The target is a bacterial exonuclease domain-containing protein.

Target sequence: MIKIGGQASVAIPTIIDVEASGFGSLSYPIEVGVINRSGNRFCSLIKPQSDWTHWDAQAESLHGISRQLLAEKGLSAQLVCQQLNQFLMGQVVYSDGWVVDDTWLIRLFDAAKVTKQFHVSSLEMILNETQMSLWHLTKDRLFQQMKEPRHRASSDAALIQNTFVTTQKICIENAKQSKVT

Starting minibinder sequence: MRELFDKLTREERIYVQAYFGDFLLGLDSTPEELVKKYGIDSSGFDDAREFAEKNKEHIEEFFI

Co-folded model of the target and the binder:
Amino acid sequence: MIKIGGQASVAIPTIIDVEASGFGSLSYPIEVGVINRSGNRFCSLIKPQSDWTHWDAQAESLHGISRQLLAEKGLSAQLVCQQLNQFLMGQVVYSDGWVVDDTWLIRLFDAAKVTKQFHVSSLEMILNETQMSLWHLTKDRLFQQMKEPRHRASSDAALIQNTFVTTQKICIENAKQSKVT
Amino acid sequence: MRELFDKLTREERIYVQAYFGDFLLGLDSTPEELVKKYGIDSSGFDDAREFAEKNKEHIEEFFI
């Protein structure tokens, strides 16, 4: 058990990640995952609307989610949106693909006829330049250390959050070592 | 192409990412629409617009 309370007071971001049927104007979200500042997670597959028929097989090879799995295990758009609002009410949440993720979330909430009650912002707005320069190397290292047996959107969100915390720690340590008189 | 992207200011990079994100989702957003939708400062966008238009064919390289 990791004690987080005392260290969670240091601006740990809530992270959201969205998987989709592919790119394009007809694309739609198929999975959403979040991790809040306390490390609590929500993840759900999303049952497609009847008119959500776009499908990119190349995208499927990357995310591993079949259309059959969505039909069998997906929650309704309305239920997913209600649970997202409950989990994220009033928060600013961060995404490393913020424009596409927010647009897919808008499509989800429109289909569900539910008002989105949280705001999606770019993760890059809270990274300093040193964190940005360290980002991919750190994320790759942490990815190799992941113990979770499969990739879900909430696992990807957790990796992103851990990369933020890790790069921030490195920046803090570098600032202590390079203190200027 | 990444090298050119890294030479942009933070605001220019965010504009390019917003343009590319909308483009990937089939939206041809104007600078005014992007400013309004995302709250981006529009000053100095000429270089970012030119960069985005020239690099549409490689757009996935900046998100994946």

All structures and outcomes described here were predicted by computation, not measured in an assay.

The first variant changed R to Y at position 10, in helix 2 of the binder, where arginine hydrogen-bonded to the backbone of target E124 and L127. The interface was predicted to be less stable, so the starting design remained the template, the best design so far and the base for the next edit. The variant could not be placed on the target with confidence. Tyrosine probably could not reproduce the bonds made by arginine's long, flexible side chain.

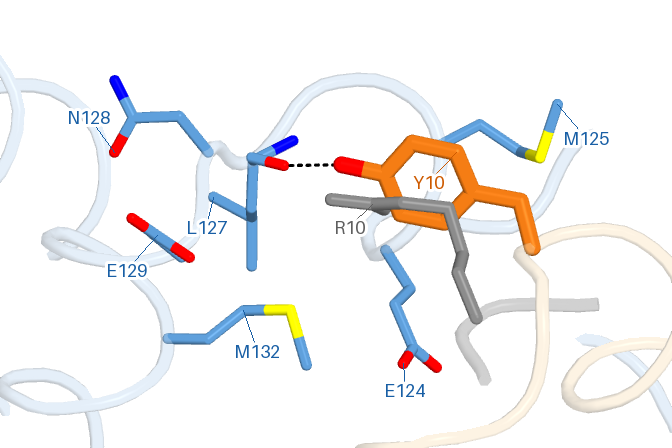
R to Y at position 10, with the old side chain in gray, the new one in orange, and target E124, M125, L127, N128, E129 and M132 in blue. Dashes in these pictures mark polar contacts in a single prediction; a bond that most other predictions lack is treated as absent in the text.

Further along helix 2, D to I at position 22 replaced an aspartate that only grazed target V99 and T103. The predicted effect was a much tighter hold, and this variant became the template. Isoleucine itself merely brushed V99, but binder R10, R13 and L34 gained packing against target E124, M132 and V99, respectively, while binder Y38 lost its contact with V99. Removing a charge beside a nonpolar patch may have lowered the cost of excluding water and let the helix settle.

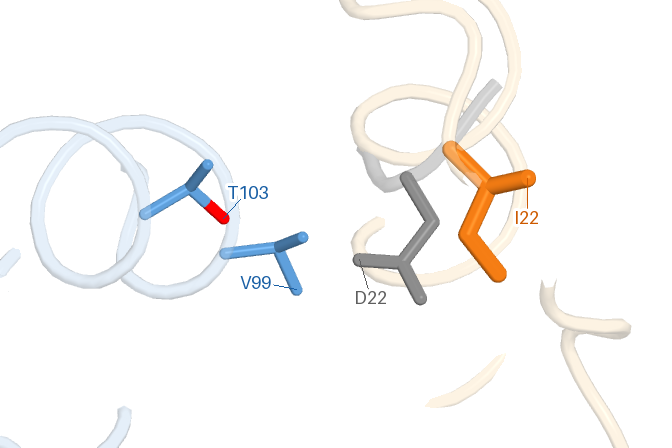
D to I at position 22, with target V99 and T103.

In helix 5, F to L at position 62 altered a residue with no lasting target contact. The binder was expected to hold on about as tightly as the template, which was kept. Leucine made no consistent contact either, and neighboring binder F63 lost its packing against target F23. In this background, the choice between these hydrophobic side chains seemed to matter little.

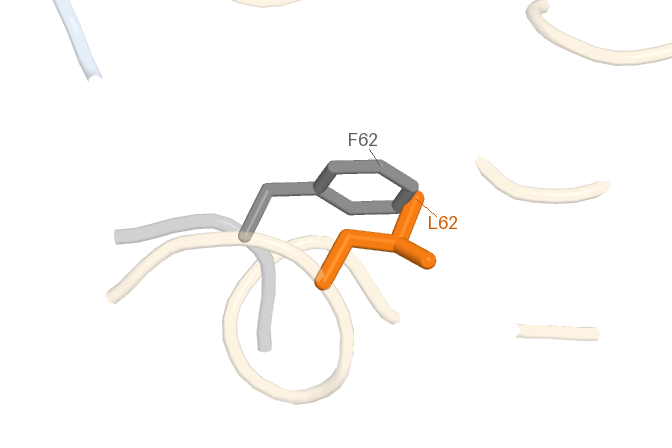
F to L at position 62, with no target residue near enough to be drawn.

The adjacent edit, F to L at position 63, removed a ring that rested against target F23. Predicted affinity stayed about the same, and the edit was not carried forward. Leucine had no persistent contact with the target, which suggested that the pairing of aromatic rings contributed little.

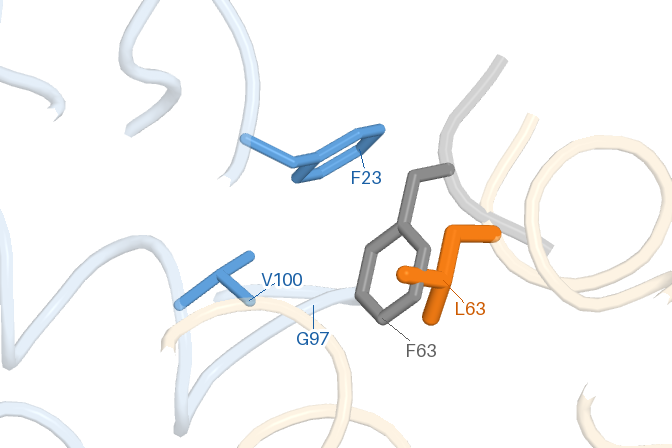
F to L at position 63, with target F23, G97 and V100.

In helix 1, F to Q at position 5 replaced a ring in slight contact with target E124 and H136. The modelled interface was about as stable as before, and the template stood. Glutamine found no regular partner, binder R10 lost its hydrogen bond to the backbone of target E124, and binder F63 left target F23. These contacts, like the ring itself, appeared dispensable here.

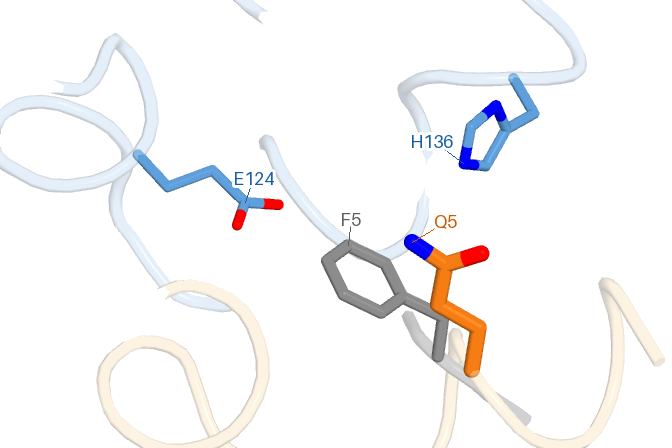
F to Q at position 5, with target E124 and H136.

The next variant carried R to P at position 10. In the template, this arginine bonded to the backbone of target E124 and L127 and lay against E124 and M125. The computed hold was looser, and the edit was dropped. Proline touched target E129 and M132 instead, and binder F63 again left target F23. Proline cannot donate hydrogen bonds and may also have disturbed the helix. Together with the tyrosine result, this pointed to a need for arginine's reach and donor groups.

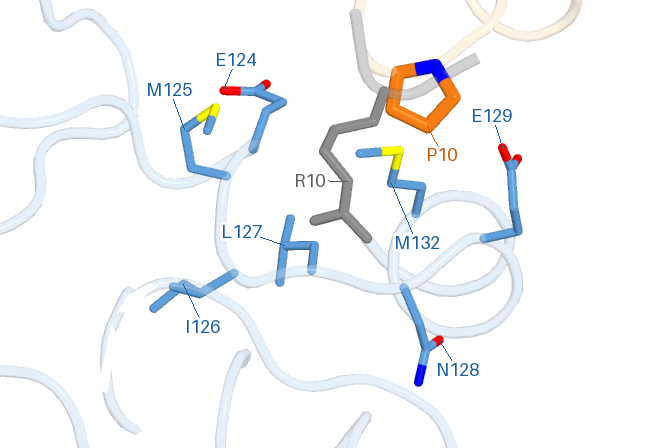
R to P at position 10, with target E124, M125, L127, E129 and M132 among the residues shown.

In the loop after helix 2, L to P at position 27 replaced a leucine that skimmed target V99, T103 and R107. The binder was predicted to hold on more loosely than the template, which was retained. Proline kept no stable target contact. Since the original contacts were so light, some of the cost may have come from proline restricting the shape of the loop.

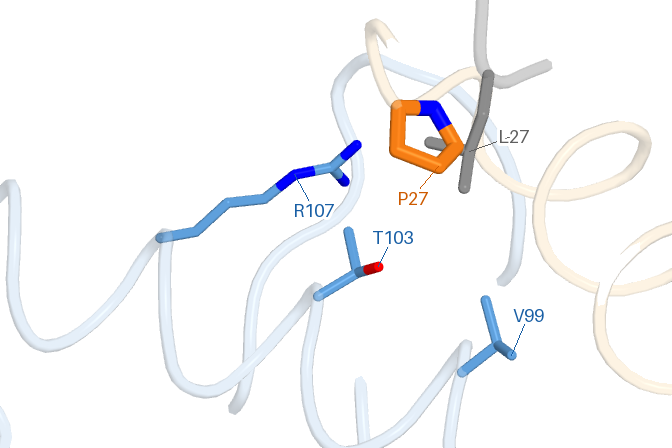
L to P at position 27, with target V99, T103 and R107.

Midway along helix 2, Q to H at position 17 changed a glutamine that leaned on target W98 and hydrogen-bonded to S122. The edit left computed affinity essentially as it was and was not adopted. Histidine bonded to target E124 instead, while binder F63 lost contact with target F23. One polar interaction plausibly stood in for another.

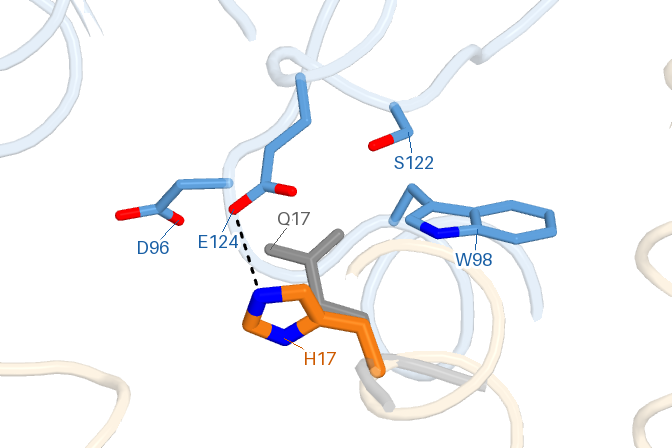
Q to H at position 17, with target D96, W98, S122 and E124.

One helical turn later, G to I at position 21 added a side chain where glycine lightly met target V99 and V100. The interface was predicted to be far less stable, and the template was unchanged. No reliable bound arrangement emerged, so there were no new contacts to examine. A likely explanation was that glycine let the helix approach the valines closely, leaving no room for a branched side chain, even a hydrophobic one.

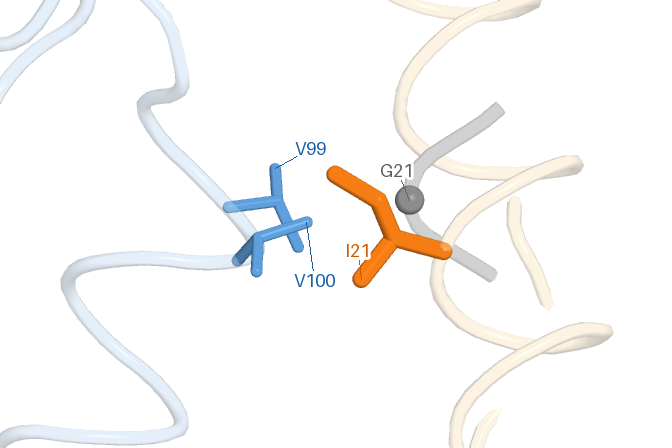
G to I at position 21, with target V99 and V100.

Another variant, Q to W at position 17, again replaced the glutamine that contacted target W98 and S122. The predicted hold was neither tighter nor looser, so glutamine stayed. Tryptophan packed against W98 but made no hydrogen bond to S122. As with histidine, that particular bond seemed unnecessary, and the site apparently had room for quite different side chains.

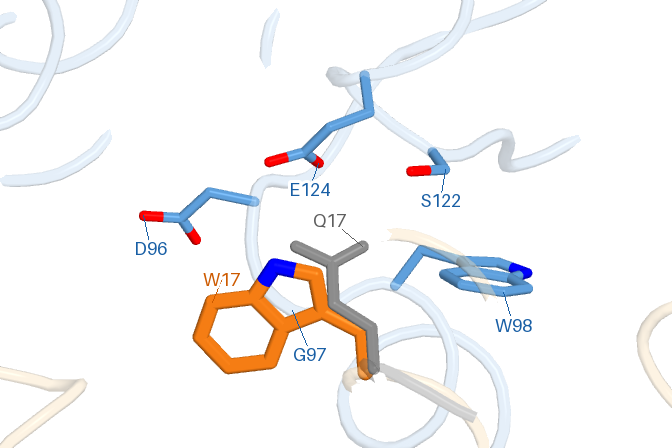
Q to W at position 17, with target D96, G97, W98, S122 and E124.

Also in helix 2, I to K at position 14 replaced an isoleucine nestled against target W98, E124 and M125. The binder was expected to hold on far more loosely than the template, and the edit was discarded. Lysine still reached W98 and M125, but neither it nor binder R10 packed against target E124, and binder F63 left target F23. The probable cost was burying a charge against largely nonpolar side chains: a residue can keep touching its neighbors while suiting them poorly.

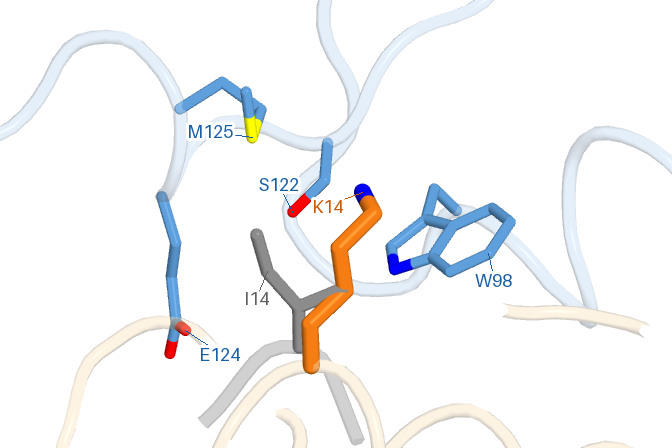
I to K at position 14, with target W98, S122, E124 and M125.

Near the end of helix 2, L to Y at position 25 changed a leucine seated among target F23, V100, T103 and W104. The edit weakened predicted affinity and was set aside. Tyrosine lay against target S25, T103 and W104, with a backbone-to-backbone hydrogen bond to S25, but no longer engaged F23 or V100. Binder R10 also lost its bond to the backbone of target E124, and binder F63 its contact with F23. The larger, hydroxyl-bearing ring probably fitted this hydrophobic site less well than leucine.

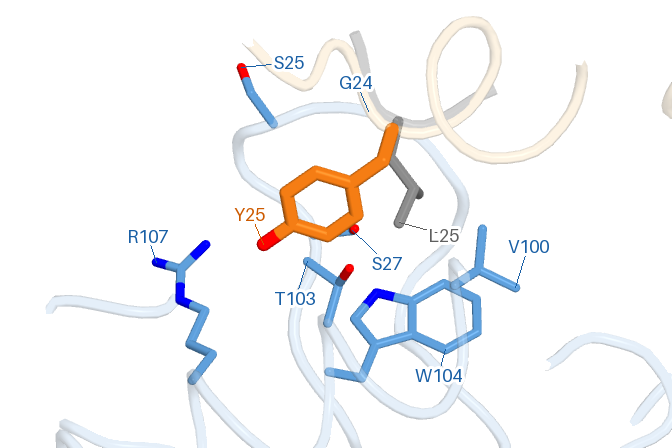
L to Y at position 25, with target G24, S25, S27, V100, T103, W104 and R107.

In helix 5, I to A at position 59 shortened a side chain that had no sustained contact with the target. The modelled interface was more stable, and this variant became the template, retaining I22. Alanine had no sustained contact either, so the contacts did not explain the gain. A change in how helix 5 sat against the rest of the binder was one possibility.

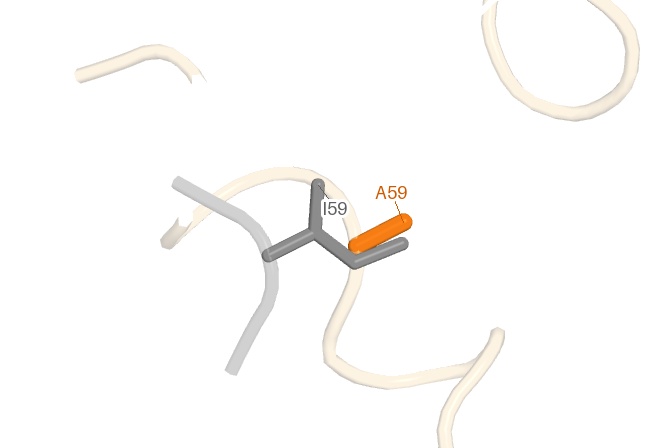
I to A at position 59, with no target residue near enough to be drawn.

F to L at position 62 was then made on this template, where the phenylalanine still lacked a regular target partner. The computed hold was tighter, and the edit was carried forward. Leucine just reached target H136. Toward the binder's N terminus, R2 gained a salt bridge to target D140, while binder F5 and D6 gained packing against target H136 and S133, respectively. Binder R13 lost a salt bridge to target E129, and binder L25 and L34 lost packing against target G24 and W98, respectively. The same edit had been neutral alongside binder I59, so its benefit appeared to depend on A59, perhaps through a small shift in how the binder was seated.

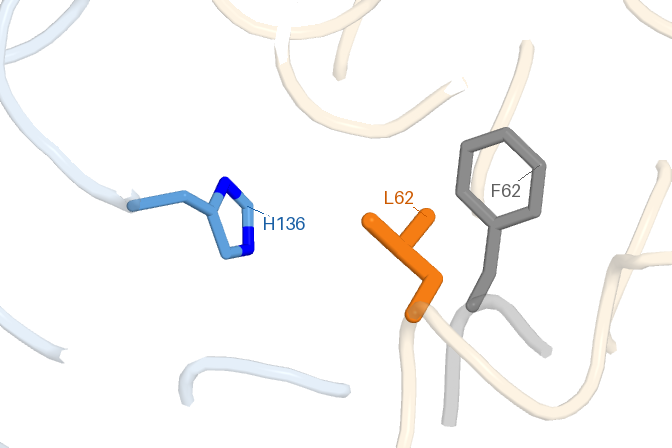
F to L at position 62, with target H136.

Back in the loop, L to I at position 27 exchanged the leucine at the edge of target V99, T103 and R107 for its isomer. The binder was predicted to hold on about as tightly as the template, which stayed in place. Isoleucine packed against T103, and binder Q17 gained hydrogen bonds to target E124 and the backbone of W98, without an evident net benefit. Unlike proline, isoleucine presumably preserved both the loop's shape and its hydrophobic bulk.

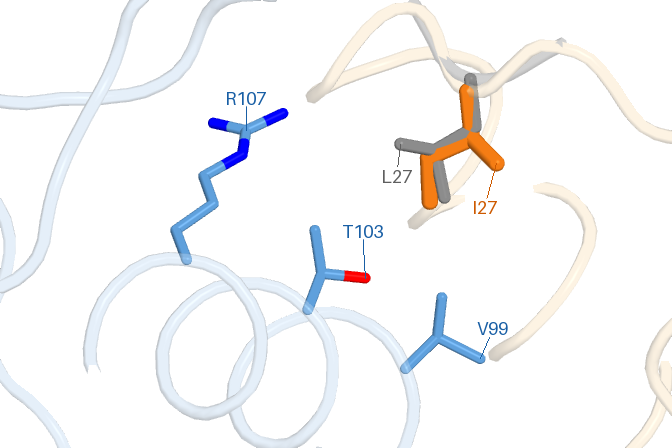
L to I at position 27, with target V99, T103 and R107.

In helix 3, Y to M at position 38 replaced a tyrosine that lay against target W98, S122 and M125 and hydrogen-bonded to the backbone of S122. Predicted affinity was little changed, and the template was kept. Of those partners, methionine retained only W98. Binder Q17 gained a hydrogen bond to target E124, and binder L34 gained contact with W98 as binder A18 lost it. These adjustments may have offset the loss of the ring.

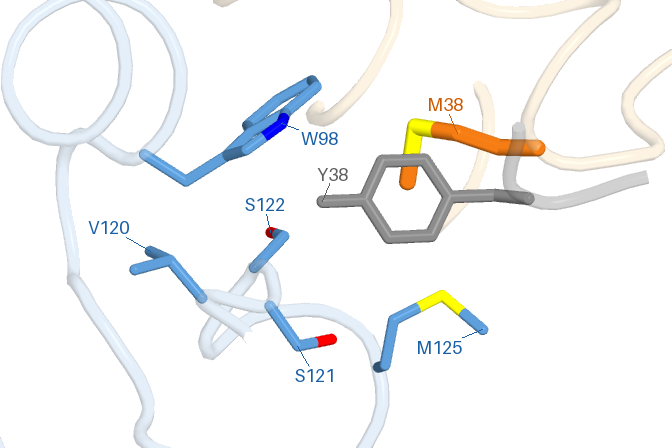
Y to M at position 38, with target W98, V120, S121, S122 and M125.

The best design overall combined D to I at position 22, I to A at position 59 and F to L at position 62. It was predicted to bind far better than the starting design, and its interface was modelled with confidence.

Final sequence: MRELFDKLTREERIYVQAYFGIFLLGLDSTPEELVKKYGIDSSGFDDAREFAEKNKEHAEELFI

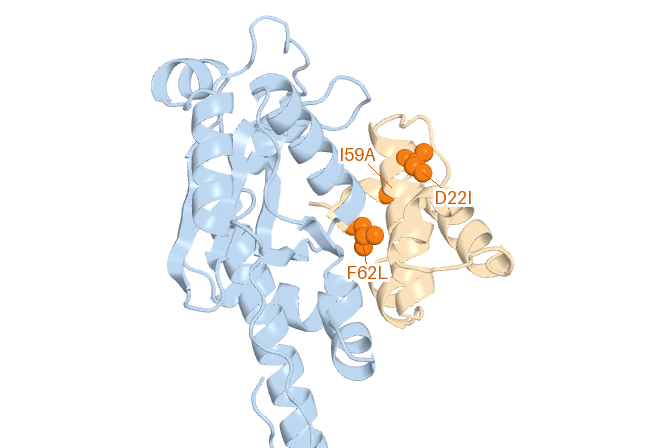
The whole final complex, with the target in pale blue, the binder in pale orange and the side chains that differ from the start as orange spheres.

Against this target, the predictions favored an interface carried mainly by binder helix 2. They favored arginine at position 10 to bond with the backbone of target E124 and L127, a nonpolar isoleucine at 14 against target W98 and M125, glycine at 21 beside target V99 and V100, and leucine at 25 among target F23, V100, T103 and W104. Isoleucine was strongly preferred to aspartate at position 22. Smaller nonpolar residues helped in helix 5, with alanine at 59 and, once that was present, leucine at 62. Positions 5, 17, 38 and 63 tolerated the replacements tried, and position 27 accepted either leucine or isoleucine. The predictions argued against proline at 10 or 27, tyrosine at 10 or 25, and especially a charged side chain such as lysine at 14 or a bulky one such as isoleucine at 21.